The target was a sentrin-specific protease 2-like protein from the black-headed gull, Chroicocephalus ridibundus, and the sequence used may be a single domain of it. The site combined helix, strand and loop residues, with aliphatic and aromatic side chains alongside charged ones.

Target sequence: MVQVINFYMGLVTERSKREGYPSVHAFSSFFYEKLTSGGYKAVGRWTRRVDLFQRDIILVPINLRLHWTLAVIDTRKKTIKYYDSLGQGGDKICETLLKYLQEESCEKRHVKLNVSEWTVHS

The binder was a nanobody (VHH) that started as: QVQLQESGGGLVQAGDSLRLSCAASGRTLSNYTMGWFRQAPGKEREFVAASRGGTRYADSVKGRFTISRNNAKNTVYLQMNSLKPEDTAVYYCVASALDLDLIVLLEPLFQYWGQGTQVTVSS

In silico complex, binder last:
């Protein structure tokens, strides 16, 4: 499952390079687990070579053991949407990711993220 | 559980028109992106058209194909005009909670697929 998810994120990344597609940064299936276990500090170096906020779409796959879900961050619309094929809510996941974006903006761009402009759909 | 059933395929001549229908059952799909993919023999499945508020078309079908939907009937349509032999394929209806611009990017994820309907365009 993990290898299939990571392979698919690679395919999506290559597809996004085609004309007419939004630009994408896709995290590996390990990112969210590392973020939750070690906070921003554990994942801050994962984006040292990319300006995350210049990408249109950020994909965060989340492995829930026997199925996986996806959080989609749209930097253009300033939304975080959580998709679960089993229909479970993702309020805590979206909160964690919004906090991550606040820390990433501060650490990498030296700008305070305006949280009031962001909407969450879980 | 969502089930999608395509209809309206067949054998036609180049230049002809066909209208495909896809009826959805199991739940109301008014908030879903609905669309069409196709797969020709020996080729990978490719995007054709999708609708959610707005519409999006593959470059190869723009100006010839029109997607429309009737939310009251839970049905999406693909009007295919000026058909060419290269349009020959199995056409699959798709429904997804993904936004319109993401459906082509994330095509195998979180989507429902119909069984497909064959369209054959002869010279």
């Amino acid at each position: 499952m993990v290898q299939v998810i990571n392979f698919y994120m690679g395919l999506v990344t290559e597809r996004s390079k085609r004309e007419g597609y939004p630009s994408v940064h896709a995290f590996s299936s390990f990112f969210y687990e590392k973020l939750t276990s070690g906070g921003y500090k554990a994942v801050g170096r994962w984006t040292r070579r990319v300006d995350l906020f210049q990408r249109d779409i950020i994909l965060v796959p989340i492995n829930l053991r026997l199925h996986w879900t996806l959080a989609v961050i749209d930097t253009r619309k300033k939304t975080i949407k959580y998709y679960d094929s089993l229909g479970q809510g993702g309020d805590k996941i979206c909160e964690t990711l919004l906090k991550y974006l606040q820390e990433e903006s501060c650490e990498k761009r030296h700008v305070k993220l305006n949280v009031s402009e962001w909407t969450v759909h879980s | 559980q969502v089930q999608l059933q395509e209809s309206g395929g067949g054998l036609v001549q180049a230049g002809d028109s066909l209208r495909l229908s896809c009826a959805a059952s199991g739940r109301t799909l008014s908030n879903y992106t609905m669309g069409w993919f196709r797969q020709a023999p020996g080729k990978e499945r490719e995007f054709v058209a999708a609708s959610r508020g707005g519409t999006r078309y593959a470059d190869s079908v723009k100006g010839r194909f029109t997607i429309s939907r009737n939310n009251a009937k839970n049905t999406v349509y693909l009007q295919m005009n000026s058909l060419k032999p290269e349009d020959t394929a199995v056409y699959y209806c798709v429904a997804s909670a993904l936004d319109l611009d993401l459906i082509v990017l994330l095509e195998p994820l979180f989507q429902y697929w119909g069984q497909g309907t064959q369209v054959t365009v002869s010279s």

All structures and effects on binding described here came from computational prediction, and none was measured in a laboratory.

At the start, the nanobody engaged the target almost entirely through CDR3. Its Asp99 and Asp101 formed salt bridges with target Lys81 and Arg76, while the mostly hydrophobic stretch from Leu102 to Phe110 covered target residues including Tyr8, Val12, Tyr21, Ile57, Leu59 and Leu70.

The first step combined Ala97→Gln and Phe110→Ile in CDR3, and predicted affinity increased. Ala97 had rested against target Tyr83, whereas the longer, polar glutamine hydrogen-bonded to the backbone of target Asp84. Phe110 had touched target Thr69, Leu70 and Tyr83 through Ser85, but isoleucine found no lasting partner. The pose shifted, bringing binder Glu44 and Glu107 into salt bridges with target Arg18 and Arg15, while binder Asp101 lost target Arg76. Neither replacement could be credited alone, and both entered the working design.

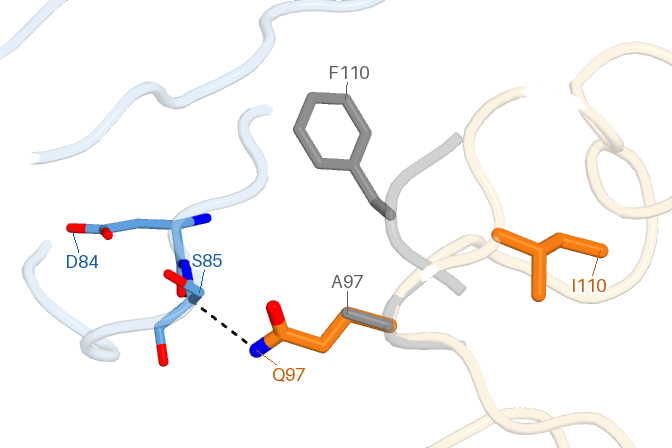
Phe110→Ile and Ala97→Gln near target Asp84 and Ser85, with the old binder laid onto the new pose, old side chains in gray, new ones in orange and target residues in blue. These views use one predicted model apiece and draw its polar contacts as dashes; the text goes by what most predictions agree on, which may be fewer bonds.

Leu105→Met, Leu106→Tyr and Glu107→Asp came next and ranked far lower than the working design. Leu105 had nestled among target Ser16, Tyr21, Pro22 and Val24, Leu106 had lain against target Leu59, and Glu107 had paired with target Arg15. The variant could not be placed reliably and was dropped. Reshaping three consecutive interface residues may have spoiled the fit of the whole loop.

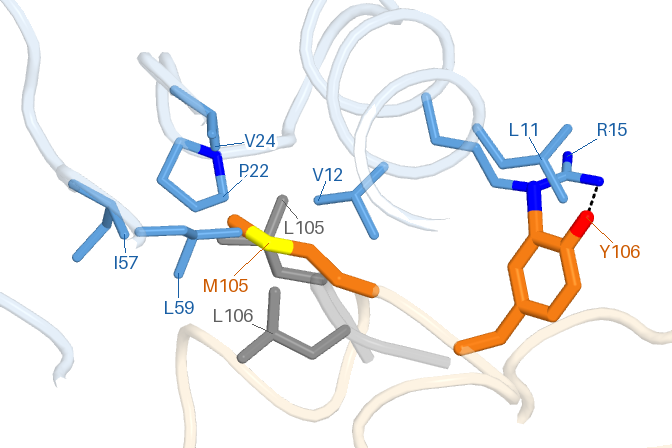
Leu105→Met and Leu106→Tyr, with target residues including Val12, Pro22, Val24 and Leu59.

Tried alone, Glu107→Asp was expected to reduce affinity. Aspartate kept the salt bridge to target Arg15 but, being one methylene shorter, no longer lay against that residue. The pose moved, and the bridge from binder Glu44 to target Arg18 was among the losses. Reach therefore seemed to matter as well as charge, and glutamate stayed.

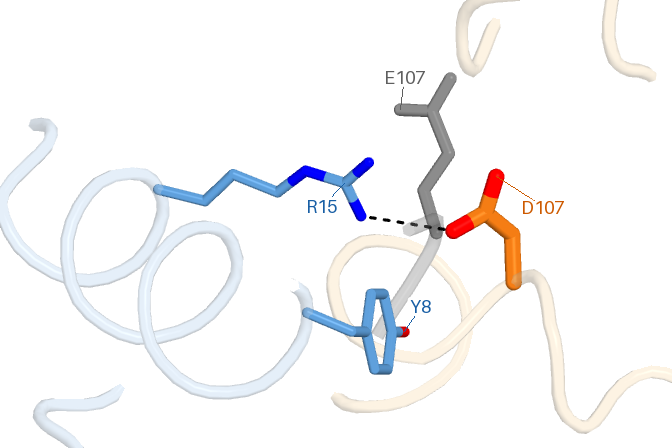
Glu107→Asp beside target Tyr8 and Arg15.

With Val104→Pro, predicted binding was stronger. Valine had leaned on target Tyr21, while proline instead made a backbone hydrogen bond to target Arg15. Because its ring restricts the backbone, proline may have held CDR3 in a shape suited to the site. It joined the working design.

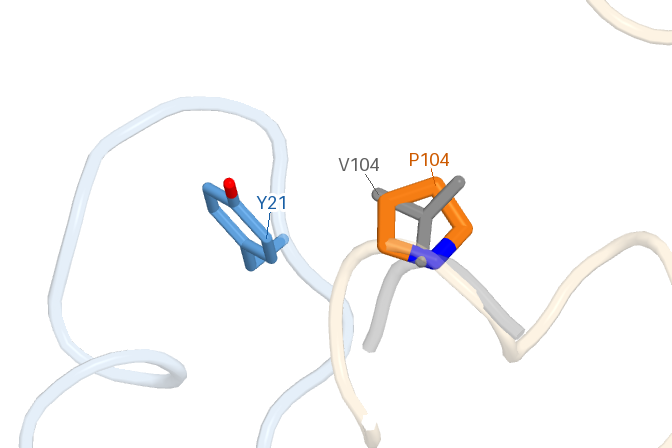
Val104→Pro beside target Tyr21.

The following step brought together Gln97→Arg, Leu105→Trp and Gln111→Tyr, and predicted affinity decreased sharply. Arginine preserved the contact with target Tyr83 and bonded to the backbone of target Asp84, while position 111 lost a glancing touch on target Ser85. Tryptophan reached target Ile57 but gave up leucine's contacts with the target's helical Val12, Arg15 and Ser16. In the shifted pose, binder Leu102 also left Ile57. The bulky indole was a plausible cause, though it was not isolated, and none of the three was kept.

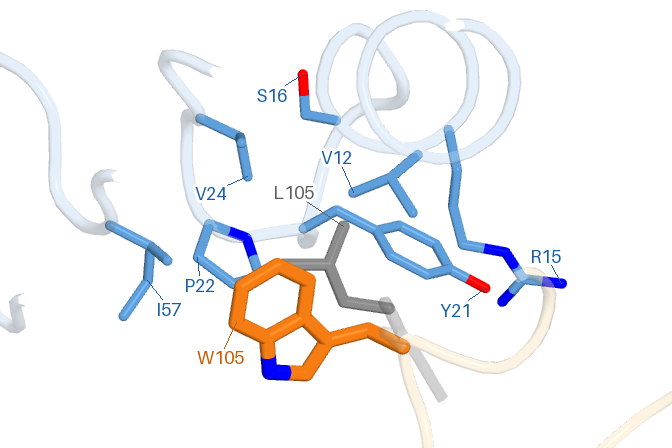
Leu105→Trp among target Val12, Arg15, Ser16, Tyr21, Pro22, Val24 and Ile57.

Pro104→Ile ranked lower. Isoleucine regained the contact with target Tyr21 that valine had made, but the backbone hydrogen bond to target Arg15 disappeared, and binder Pro108 came away from target Tyr8. Hydrophobic contact with Tyr21 was apparently a poor exchange for proline, which remained.

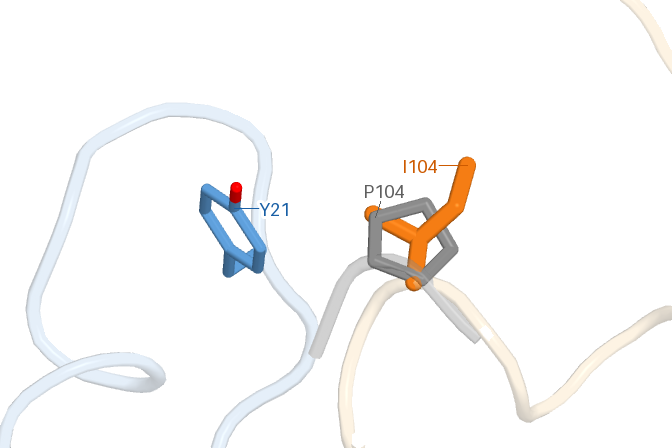
Pro104→Ile next to target Tyr21.

Pairing Arg27→Phe in CDR1 with Leu109→Tyr in CDR3 was predicted to be severely damaging. Arg27 had only grazed target Ser85, and phenylalanine made no stable contact. Leu109 had covered target Tyr8, Met9 and Val12, of which tyrosine kept only Met9 while reaching target Leu70. The binder shifted and lost salt bridges from its Glu44 and Asp101. A larger ring with a hydroxyl may have suited this nonpolar patch poorly, although the CDR1 replacement could have contributed. Both were discarded.

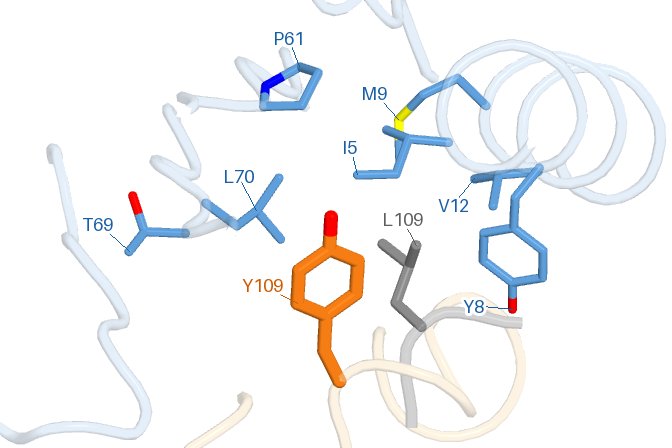
Leu109→Tyr with target residues including Tyr8, Met9, Val12 and Leu70.

Predicted binding was much weaker with Leu98→Arg and Leu102→Ile. The leucines had sat against target Tyr83 and Ile57, respectively, and the variant yielded no trustworthy pose. A charge at a hydrophobic contact, or branching closer to the backbone at position 102, could have been responsible. The working design was unchanged.

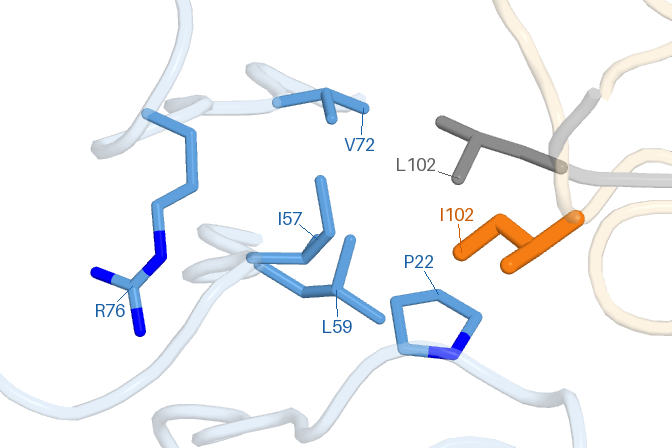
Leu102→Ile near target Pro22, Ile57, Leu59, Val72 and Arg76.

Arg56→Ser in CDR2, made together with Leu98→Phe and Leu109→Phe, was expected to enhance affinity. Position 56 had no persistent target contact before or after. Each phenylalanine retained its leucine's partners, target Tyr83 for position 98 and target Tyr8, Met9 and Val12 for position 109, and each added target Leu70. Elsewhere, binder Asp99 gained a salt bridge to target Lys77, while binder Leu105 lost target Pro22. Fuller coverage of the hydrophobic surface may have helped, but this step could not apportion the gain. All three were carried forward.

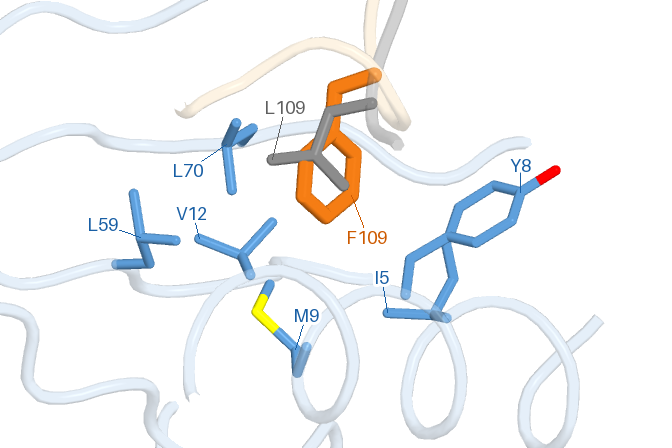
Leu109→Phe among target Ile5, Tyr8, Met9, Val12, Leu59 and Leu70.

The reversion Phe109→Leu then increased predicted affinity. Leucine gave up target Leu70 but held Tyr8, Met9 and Val12. Among other adjustments, binder Leu105 recovered target Pro22 and binder Pro108 met target Arg15. With binder Phe98 already covering Leu70, the smaller residue may have let the loop settle more comfortably. Leucine was adopted, and the previous gain now appeared to belong to Phe98, Ser56 or both, with the contacts pointing toward Phe98.

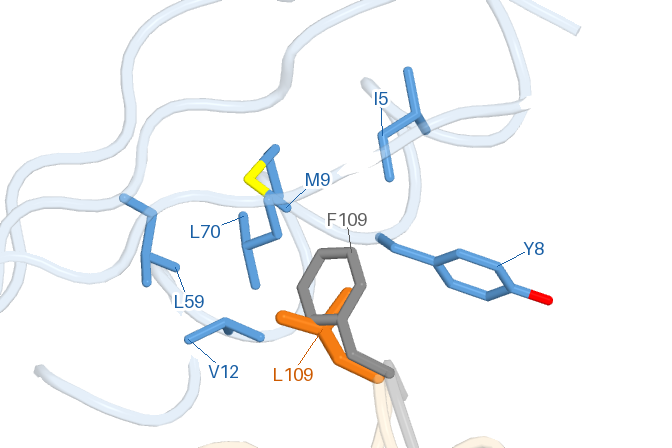
Phe109→Leu with target residues including Tyr8, Met9, Val12 and Leu70.

Phe98→Tyr was predicted to be tolerated, ranking about level with the working design. Either ring lay against target Leu70 and Tyr83, and the hydroxyl added no evident interaction. Phenylalanine was retained.

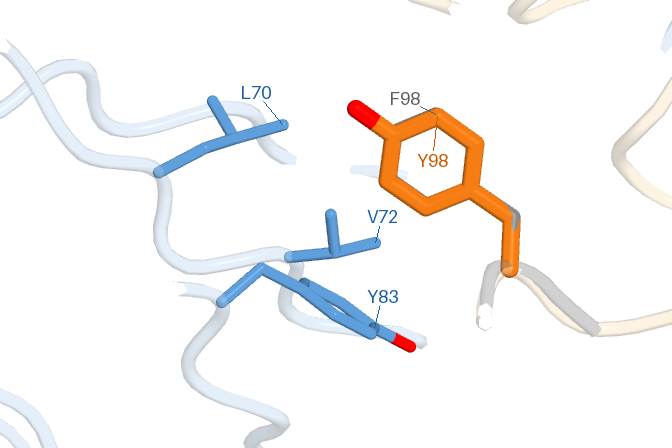
Phe98→Tyr beside target Leu70, Val72 and Tyr83.

Under Pro104→Val, predicted affinity decreased. This time valine kept the backbone hydrogen bond to target Arg15 and also touched target Tyr21, so the contacts did not explain the loss. Proline stayed, its advantage more plausibly due to backbone restraint than to the hydrogen bond alone.

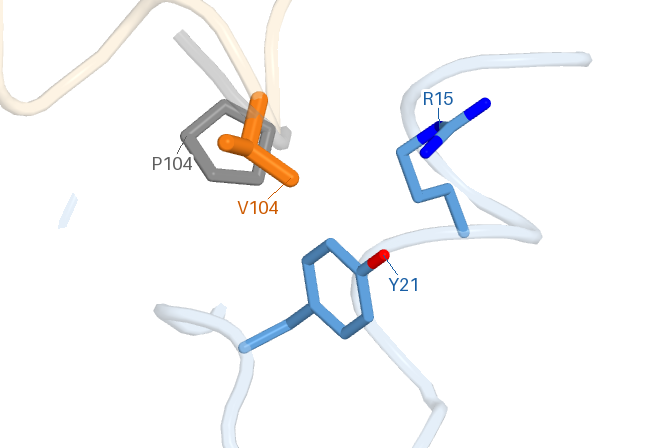
Pro104→Val near target Arg15 and Tyr21.

A step combining Pro104→Ser, Leu105→Ile and Pro108→Ala ranked far lower. The original residues had supplied the hydrogen bond to target Arg15, the packing around target Tyr21 and Val24, and contact with target Leu11, Val12 and Arg15. No dependable pose emerged for the variant, which was set aside. Removing both prolines may have loosened the loop, and isoleucine may have fitted differently from leucine, but these effects could not be separated.

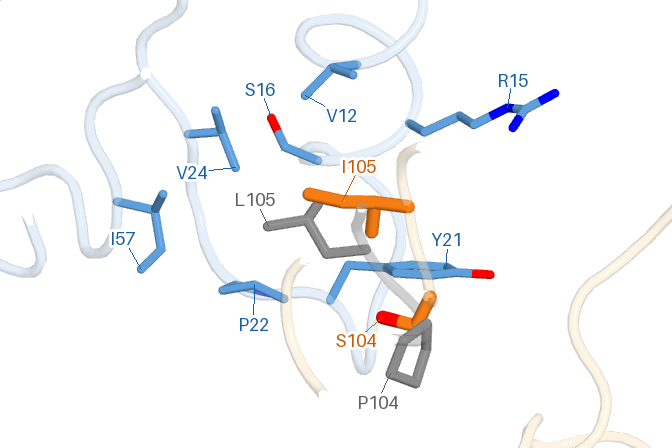
Leu105→Ile and Pro104→Ser with target residues including Val12, Arg15, Tyr21 and Val24.

Phe98→Arg with Leu105→Trp was expected to reduce affinity greatly. It replaced both the ring lying on target Leu70 and Tyr83 and the leucine lodged among target Val12, Ser16, Tyr21, Pro22 and Val24, and the binder's placement became uncertain. Arg98 and Trp105 had each appeared in an earlier steep decline, which cast suspicion on both without isolating either. Neither was adopted.

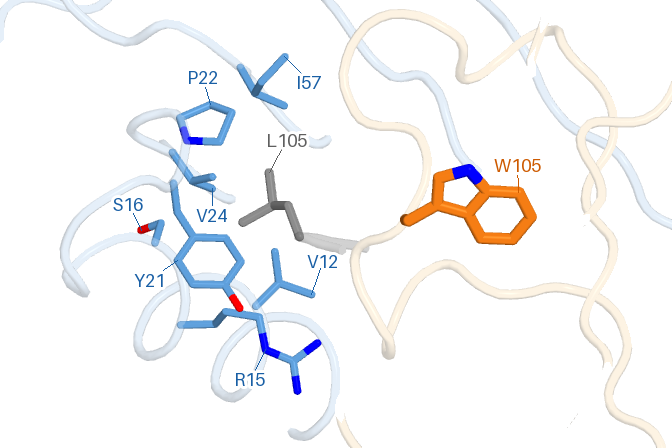
Leu105→Trp, with the variant laid onto the earlier design's pose, near target Val12, Ser16, Tyr21, Pro22 and Val24.

Gln97→Gly left predicted binding essentially unchanged. Glutamine had by then been resting on target Tyr83, and glycine made a backbone hydrogen bond to that same residue. The side chain thus seemed dispensable in this setting, though the working design kept glutamine.

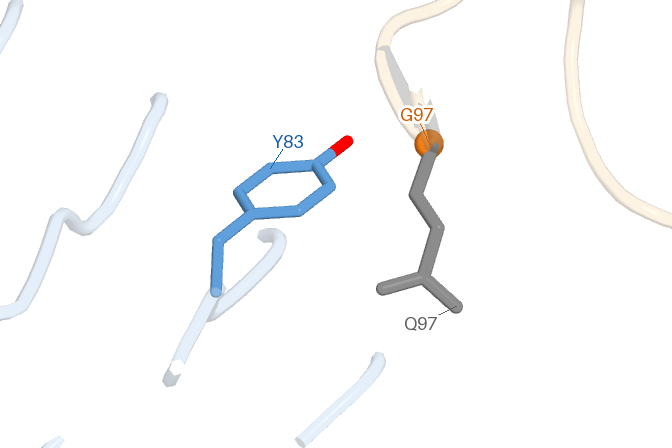
Gln97→Gly beside target Tyr83.

The best design overall was the one reached with Phe109→Leu. It differed from the start by Arg56→Ser, Ala97→Gln, Leu98→Phe, Val104→Pro and Phe110→Ile, ranked far higher, and had a confidently predicted interface.

Final sequence: QVQLQESGGGLVQAGDSLRLSCAASGRTLSNYTMGWFRQAPGKEREFVAASRGGTSYADSVKGRFTISRNNAKNTVYLQMNSLKPEDTAVYYCVASQFDLDLIPLLEPLIQYWGQGTQVTVSS

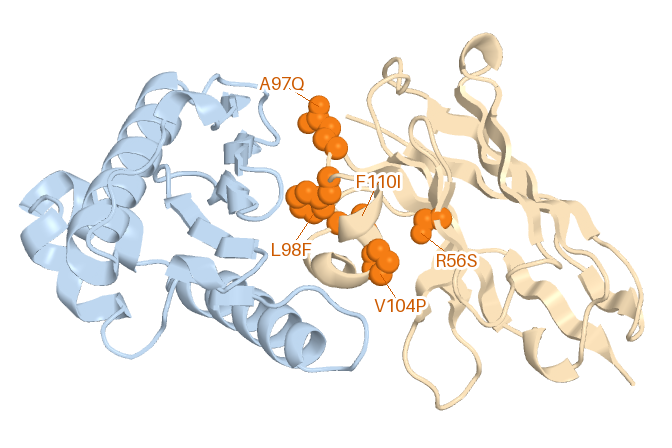
The whole final complex, with the target in pale blue, the binder in pale orange and the side chains that differ from the start as orange spheres.

Taken together, the predictions favored a hydrophobic, apparently restrained CDR3 supported by acidic residues. Binder leucines carried much of the packing: Leu102 on target Ile57, Leu105 between the target's helix and its Tyr21, Pro22 and Val24, Leu106 on target Leu59, and Leu109 on target Tyr8, Met9 and Val12. Proline was preferred at binder position 104, and Pro108 lay along the helix. Phenylalanine or tyrosine served at 98 against target Leu70 and Tyr83, while 97 accepted glutamine or glycine. Glutamate was favored at 107 for target Arg15. Binder Glu44, Asp99 and Asp101 met the target's basic Arg18, Arg76, Lys77 and Lys81, although they were never varied and both aspartates sat near the like charge of target Asp74.

In single replacements on the binder, the predictions disfavored valine or isoleucine at 104, aspartate at 107 and phenylalanine at 109. Arginine at 98, tyrosine at 109 and every replacement tried for Leu105 also looked worth avoiding, but that evidence came only from combined steps.